A binder to this site on the HicB-like antitoxin domain-containing protein had to cover exposed nonpolar side chains while accommodating the charged and polar groups among them. A helix face, short strands and adjoining loops placed methionine, leucine, alanine, valine and tryptophan close to several aspartates and an arginine.

Target sequence: MTKLRYPVLVSPLLPEDGGGFLATVPDLPGCMSDGETPQDAISNVQDAIESWIEAAHDVGRDISQPSLQAALG

Starting binder, a 121-residue nanobody: DVQLQESGGGSVQAGGSLTLSCTASGLLLYLHPMGWYRQAPGKERELIATISFDGEAYYKDSVQGRFIITRDNTGDNTKSTVTLQMNRLKPEDTAVYYCNTVGQSRSRDTWGQGTRVTVSS

A model of the two together, with the target as the first chain:
Amino acid sequence: MTKLRYPVLVSPLLPEDGGGFLATVPDLPGCMSDGETPQDAISNVQDAIESWIEAAHDVGRDISQPSLQAALG
Amino acid sequence: DVQLQESGGGSVQAGGSLTLSCTASGLLLYLHPMGWYRQAPGKERELIATISFDGEAYYKDSVQGRFIITRDNTGDNTKSTVTLQMNRLKPEDTAVYYCNTVGQSRSRDTWGQGTRVTVSS
């Protein structure tokens, strides 16, 4: 099992958007989740990453490698 | 949270066409990739087409070239209309069709009622 670590961007959501935090994954377009705290958003987005990758496999979509992890490597 | 309503299903003879429609609503929905899934009798639900927020579409091999997914996020950021044009339908396309977001956490698993498509020989 390959454990690729994707960079995650966390940002606050406005109160009119329900508040809390949004986590997005720049290397996986459209992969995102949210949570009440930044920690929750990061945790929830890990499950979203797995689901995104599974869907990409199902429809033959290319999967980008994690960019920051490779660059720092 | 996300609300989903599929429509447009029906019975058609092999070789025919149908257009499915999905109205979806939810917070930040316009940013989520959307997709069509189908579940044939006795089988698991399978993803057959996806469309990103910018309109890029991807298809499972079994429907590539016959199905066209499109998306309209016009107006409201909380609503999306997703369409599946199905052409050259085959009996093996018989299933209940569902739309949903793609690549979302499983703890938020919400599904609409689906729309039934029956393709007869």

All structures and outcomes here were computed, and none was measured. Numbering is sequential along each chain and follows no antibody scheme.

In the starting model, the binder's CDR1 lay against target D17, L22, G30 and M32. Its framework residue L47 and CDR2 covered target A55, V59 and R61, while CDR3 formed salt bridges with target D34, D47 and E54. Each candidate was made from the working design, the best sequence up to that point, and compared with it.

The complex with the binder bearing L29I/P33N was predicted to be tighter than the starting one. In CDR1, P33 had rested against target G30, whereas N33 hydrogen-bonded to the backbone of target P29. Binder position 29 made no steady contact in either form. An amide can donate a hydrogen bond where proline cannot, so N33 seemed the likelier contributor, although the changes were not separated. Both were carried forward.

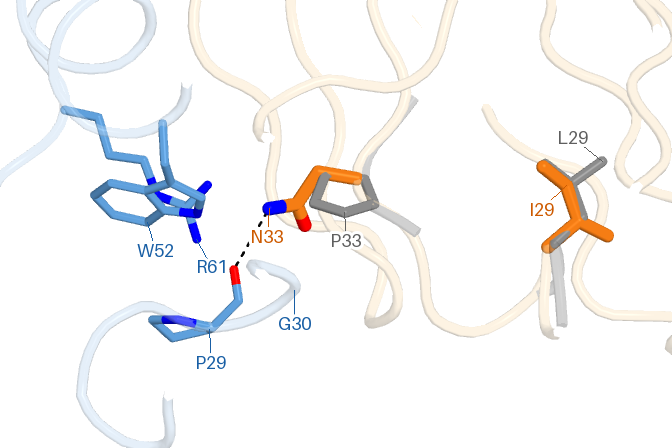
P33N and L29I near target P29, G30, W52 and R61, with old side chains in gray, new ones in orange and target residues in blue. Dashes in these pictures mark polar contacts in a single prediction; the discussion ignores those that don't recur across predictions.

The H32L/A57G/V102I/R108G variant looked like a better binder than the working design in the prediction. Binder L32 kept the contact with target M32, now through a fully nonpolar side chain. In CDR3, the longer I102 settled against target A55, which valine had only grazed. Position 57 in CDR2 had no steady contact before or after.

Removing binder R108 cost its salt bridge and hydrogen bond to target D34, and CDR3 also lost its hydrogen bonds to target D47. In exchange, binder G103 formed a backbone-to-backbone hydrogen bond with target M32, binder L28 reached that same methionine, and binder L47 reached target D58. The new fit may have outweighed the lost polar contacts, but no single change could be credited. All four were kept.

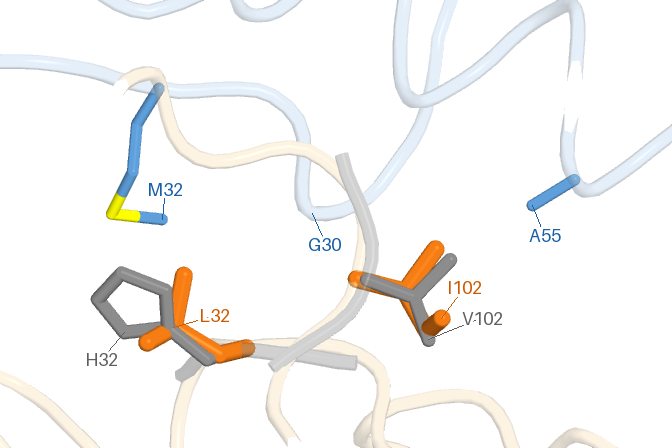
H32L and V102I beside target G30, M32 and A55.

Predicted engagement of the target waned with L32F/N33Y. Binder F32 still lay against target M32, but Y33 replaced the hydrogen bond to target P29 with simple packing, and binder S105 lost its hydrogen bond to target S33. New contacts with target L13 and W52 apparently did not compensate, and the candidate was dropped.

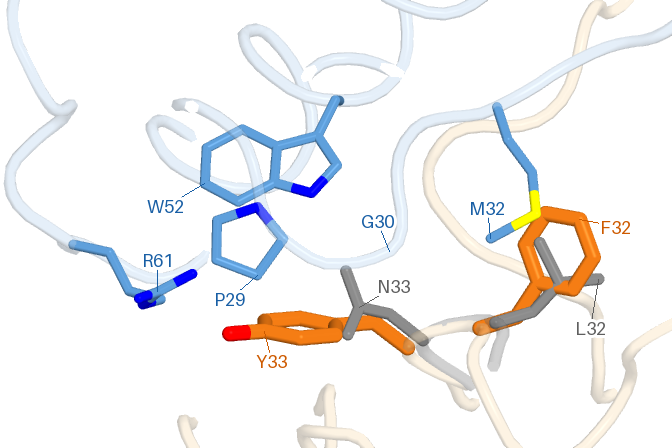
N33Y and L32F with target P29, G30 and M32.

The expected effect of N33W/I102T on affinity was strongly detrimental. The variant could not be placed on the target with confidence, so its contacts were unknown. It lacked both the amide that had bonded to target P29 and the nonpolar isoleucine that had covered target A55, and either loss may have mattered. Neither change was kept.

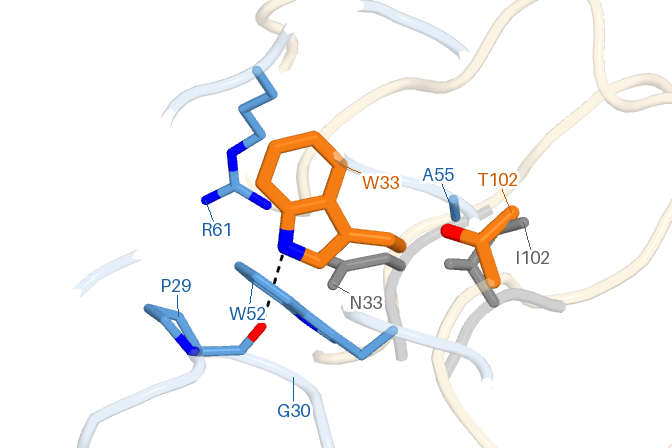
N33W and I102T shown with target P29, W52 and A55.

Judged against the working design, G103S/S105L diminished predicted binding. In CDR3, S103 touched target A48 but lacked glycine's backbone bond to target M32. Binder L105 leaned on target S33, where serine had made a hydrogen bond while also touching target N44. Neighboring CDR3 residues gained backbone hydrogen bonds to target S33 and D34, suggesting a rearranged loop that fitted less well overall. The working design stayed as it was.

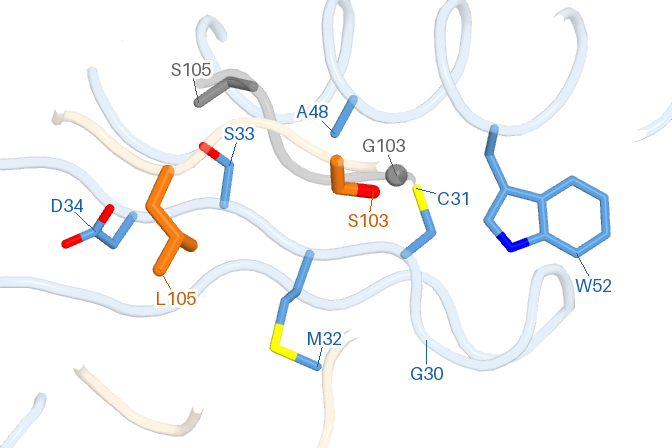
G103S and S105L near target M32, S33, D34 and A48.

Here S52W/S105L lowered predicted binding. In CDR2, S52 had only brushed target R61, while the tryptophan spread over target W52, A55, A56 and R61, and binder D54 gained a salt bridge to that arginine. However, binder L105 lost serine's hydrogen bond to target S33, and the backbone bond from binder G103 to target M32 disappeared. Extra contact in one loop seemed not to repay the disruption of another, and the pair was set aside.

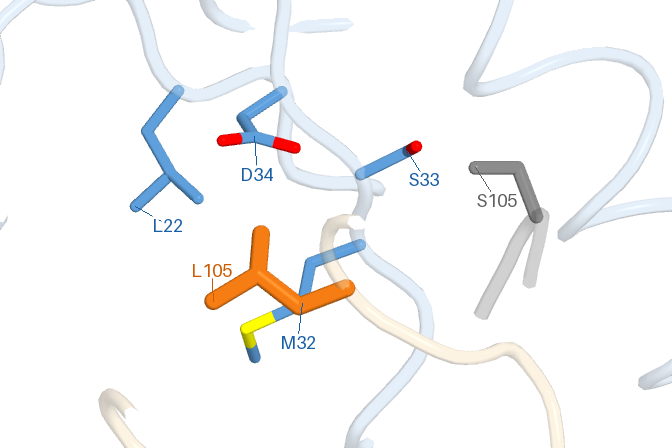
S105L near target L22, M32, S33 and D34, with the old binder laid onto the new pose.

With N33R/G103M, the complex was predicted to be far looser than with the working design. No reliable placement emerged to explain this. Both changes put long side chains at positions that had hydrogen-bonded to the target backbone, at P29 and M32, so crowding was a plausible cause. The candidate was discarded.

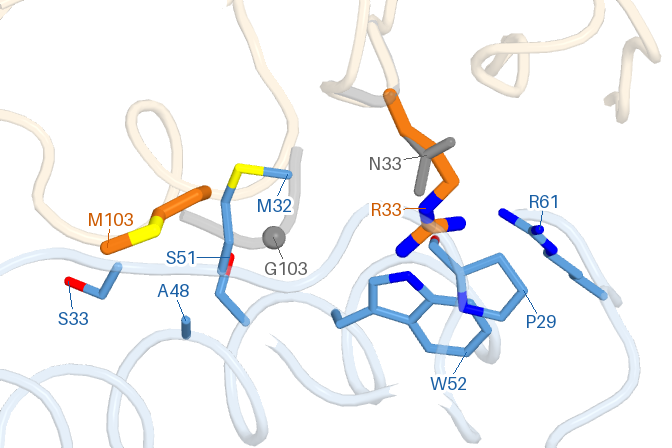
N33R and G103M near target P29, M32 and A48, with the variant laid onto the earlier design's pose.

The I29L/N33P/F53R/I102V variant was modelled as a much worse binder than the working design. Binder P33 returned to target G30 without the bond to target P29, and binder V102 scarcely reached target A55. In CDR2, F53 had lain against target P29, but arginine found no steady partner. The backbone bond of binder G103 was also lost. The cost could not be divided among the four changes, and none was retained.

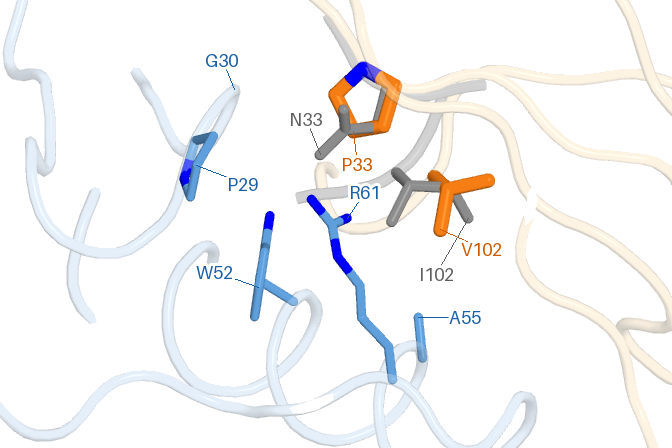
N33P and I102V with target P29, G30 and A55.

Computed engagement of the target fell sharply with L27R/S52F. In CDR1, L27 had rested on target D17, while R27 hydrogen-bonded to that residue's backbone and formed a salt bridge with target D34. Binder F52 lay against target W52 and R61. Meanwhile, binder L28 left target M32 and binder S105 left target N44. These contacts did not readily explain so large a decline, and the pair was dropped.

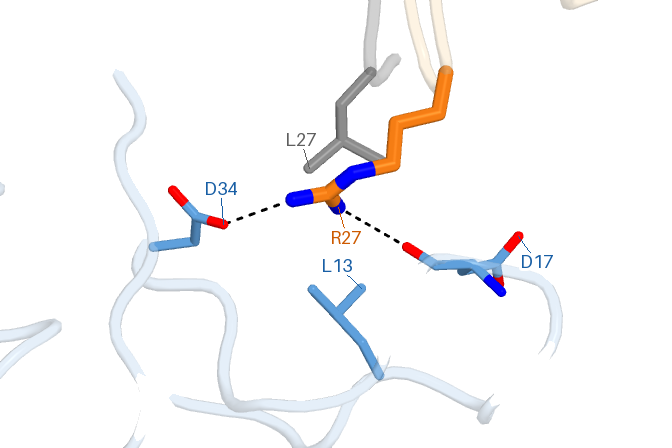
L27R beside target L13, D17 and D34.

The expected effect of L32H/N33P/G57A/G108R on affinity was a large loss. These changes restored starting residues. Binder H32 still met target M32, but P33 could not bond to target P29, and binder A57 made no steady contact. Binder R108 merely skimmed target D47, E50 and S51 without recovering its salt bridge to target D34, so restoring a residue did not guarantee its former interaction. The working design was unchanged.

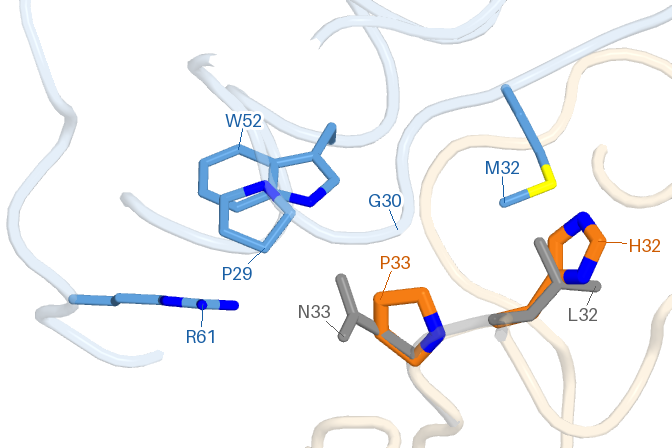
N33P and L32H near target P29, G30 and M32.

Relative to the working design, L27I/S105N conferred weaker predicted binding. Binder I27 preserved the contact with target D17, although neighboring L28 slipped off target M32. Binder N105 gave up serine's contacts with target S33 and N44 and only grazed target D47, suggesting that polarity alone could not substitute for serine's size and geometry. Neither change was adopted.

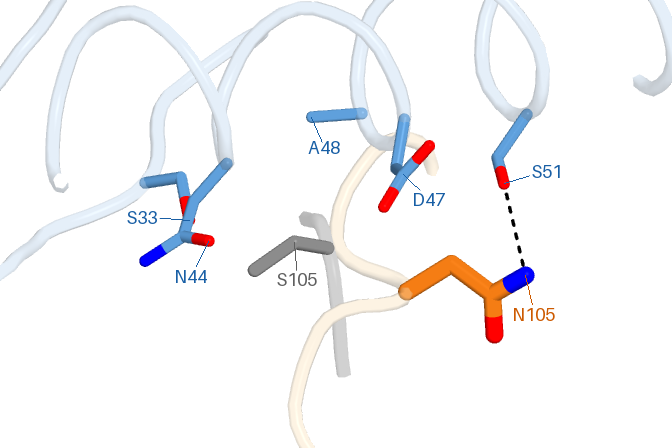
S105N with target S33, N44 and D47.

Here G103R/S105W greatly lowered predicted binding. Binder W105 found nonpolar partners in target L22 and M32, while binder R103 hardly touched target A48 and S51. The hydrogen bonds to target M32 and S33 were both lost, consistent with CDR3 needing small residues to lie along this strand. The candidate was rejected.

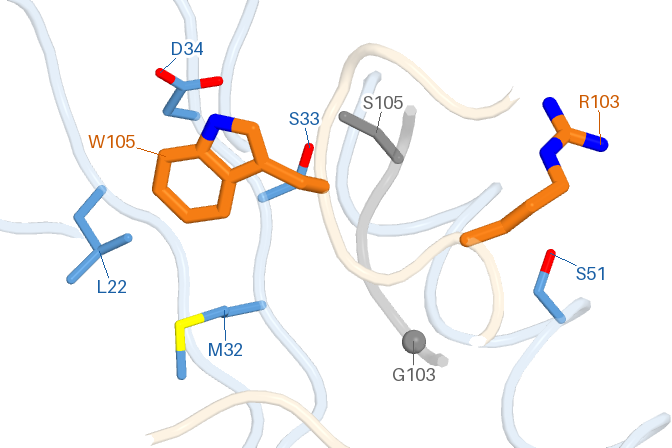
S105W and G103R near target L22, M32, S33 and S51, with the old binder laid onto the new pose.

The complex with the binder bearing I29L/N33P was computed to be much looser than with the working design. Binder P33 again traded the hydrogen bond to target P29 for contact with target G30, and binder F53 also came away from target P29. Binder position 29 still had no steady contact. This strengthened the case for N33, though an indirect role for I29 in shaping CDR1 remained possible. The reversal was not kept.

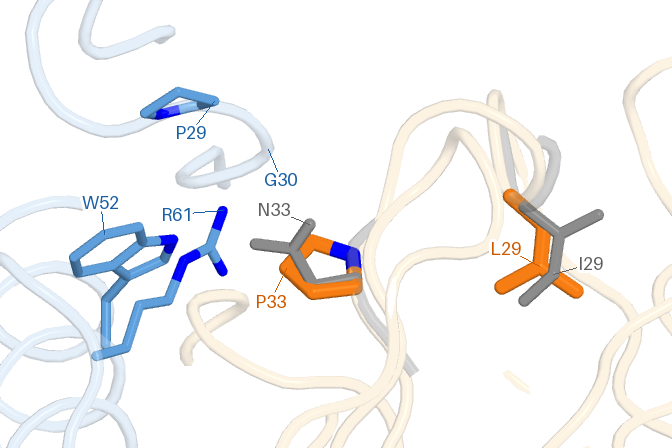
N33P and I29L beside target P29, G30, W52 and R61.

In the prediction, the L28V/Y59M variant looked like a far worse binder than the working design. In CDR1, L28 had spanned target L22 and M32, but the shorter valine only just reached the methionine. Position 59 in CDR2 brushed target V59 in both forms. Lost nonpolar reach was the visible explanation, although the tyrosine may also have supported the binder's own structure. Both changes were dropped.

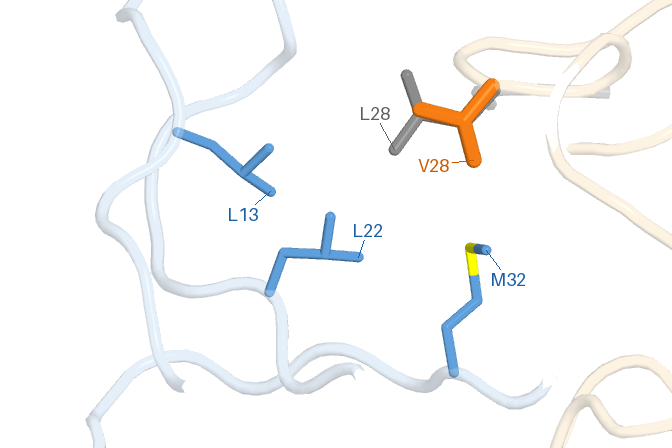
L28V near target L13, L22 and M32.

Predicted engagement of the target intensified with S52D/F53S. Binder D52 turned serine's marginal contact with target R61 into a salt bridge. Binder S53 gave up phenylalanine's contact with target P29, and binder L28 lost target M32 while keeping target L22. Charge pairing probably suited this spot better than the aromatic rings tried earlier, though the two changes were not tested apart. Both entered the working design.

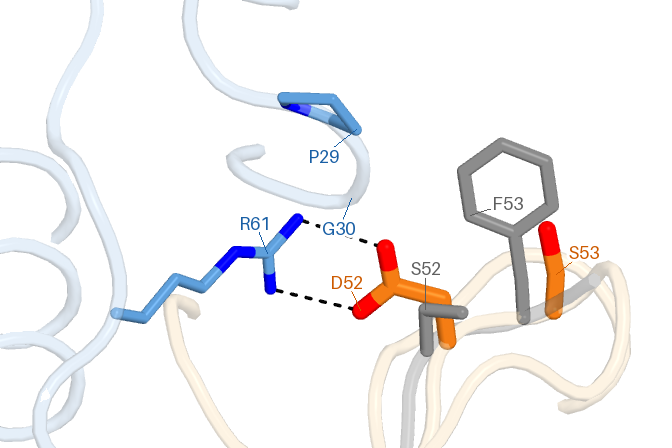
S52D and F53S with target P29, G30 and R61.

The expected effect of L32T/Y59S/Q104G/S105Q on affinity was detrimental. Binder T32 retained little of leucine's contact with target M32, and binder Q105 lost serine's contacts with target S33 and N44. Binder positions 59 and 104 stayed peripheral, while binder L28 shifted from target L22 to L13 and M32. Poorer packing and the missing hydrogen bond may both have contributed, and the candidate was not kept.

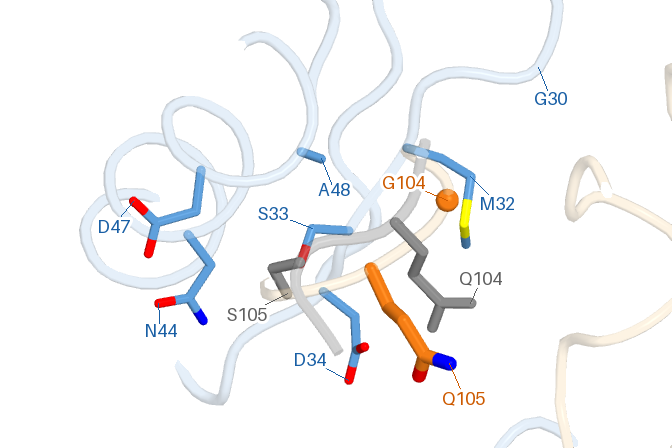
S105Q and Q104G near target M32, S33, D34 and N44.

The best design overall carried L29I/H32L/P33N/S52D/F53S/A57G/V102I/R108G. It was predicted to bind far better than the start, with moderate confidence in the modelled interface.

Final sequence: DVQLQESGGGSVQAGGSLTLSCTASGLLIYLLNMGWYRQAPGKERELIATIDSDGEGYYKDSVQGRFIITRDNTGDNTKSTVTLQMNRLKPEDTAVYYCNTIGQSRSGDTWGQGTRVTVSS

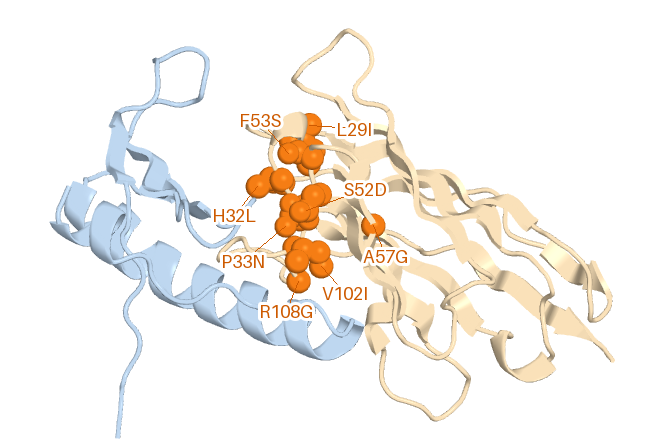
The whole final complex, with the target in pale blue, the binder in pale orange and side chains that differ from the start as orange spheres.

The predictions favored a binder that hydrogen-bonded to the target's loop and strand through compact residues: asparagine at 33 for the backbone of target P29, glycine at 103 for the backbone of target M32, and serine at 105 for target S33. Around these they favored aliphatic side chains of sufficient reach, with binder L28, L32 and I102 against target L22, M32 and A55, respectively. Binder L47, T50 and Y58 covered the region around target V59 but were never varied. Complementary charges completed the interface, pairing binder D52 with target R61 and the unvaried binder R106 with target D34.

The predictions disfavored candidates that replaced binder N33, enlarged positions 103 or 105, shortened 28 or 102, or put an aromatic ring at 52. Because the changes always came in groups, these preferences remained inferences, but added bulk repeatedly failed to compensate when a hydrogen bond to the target's loop or strand was lost.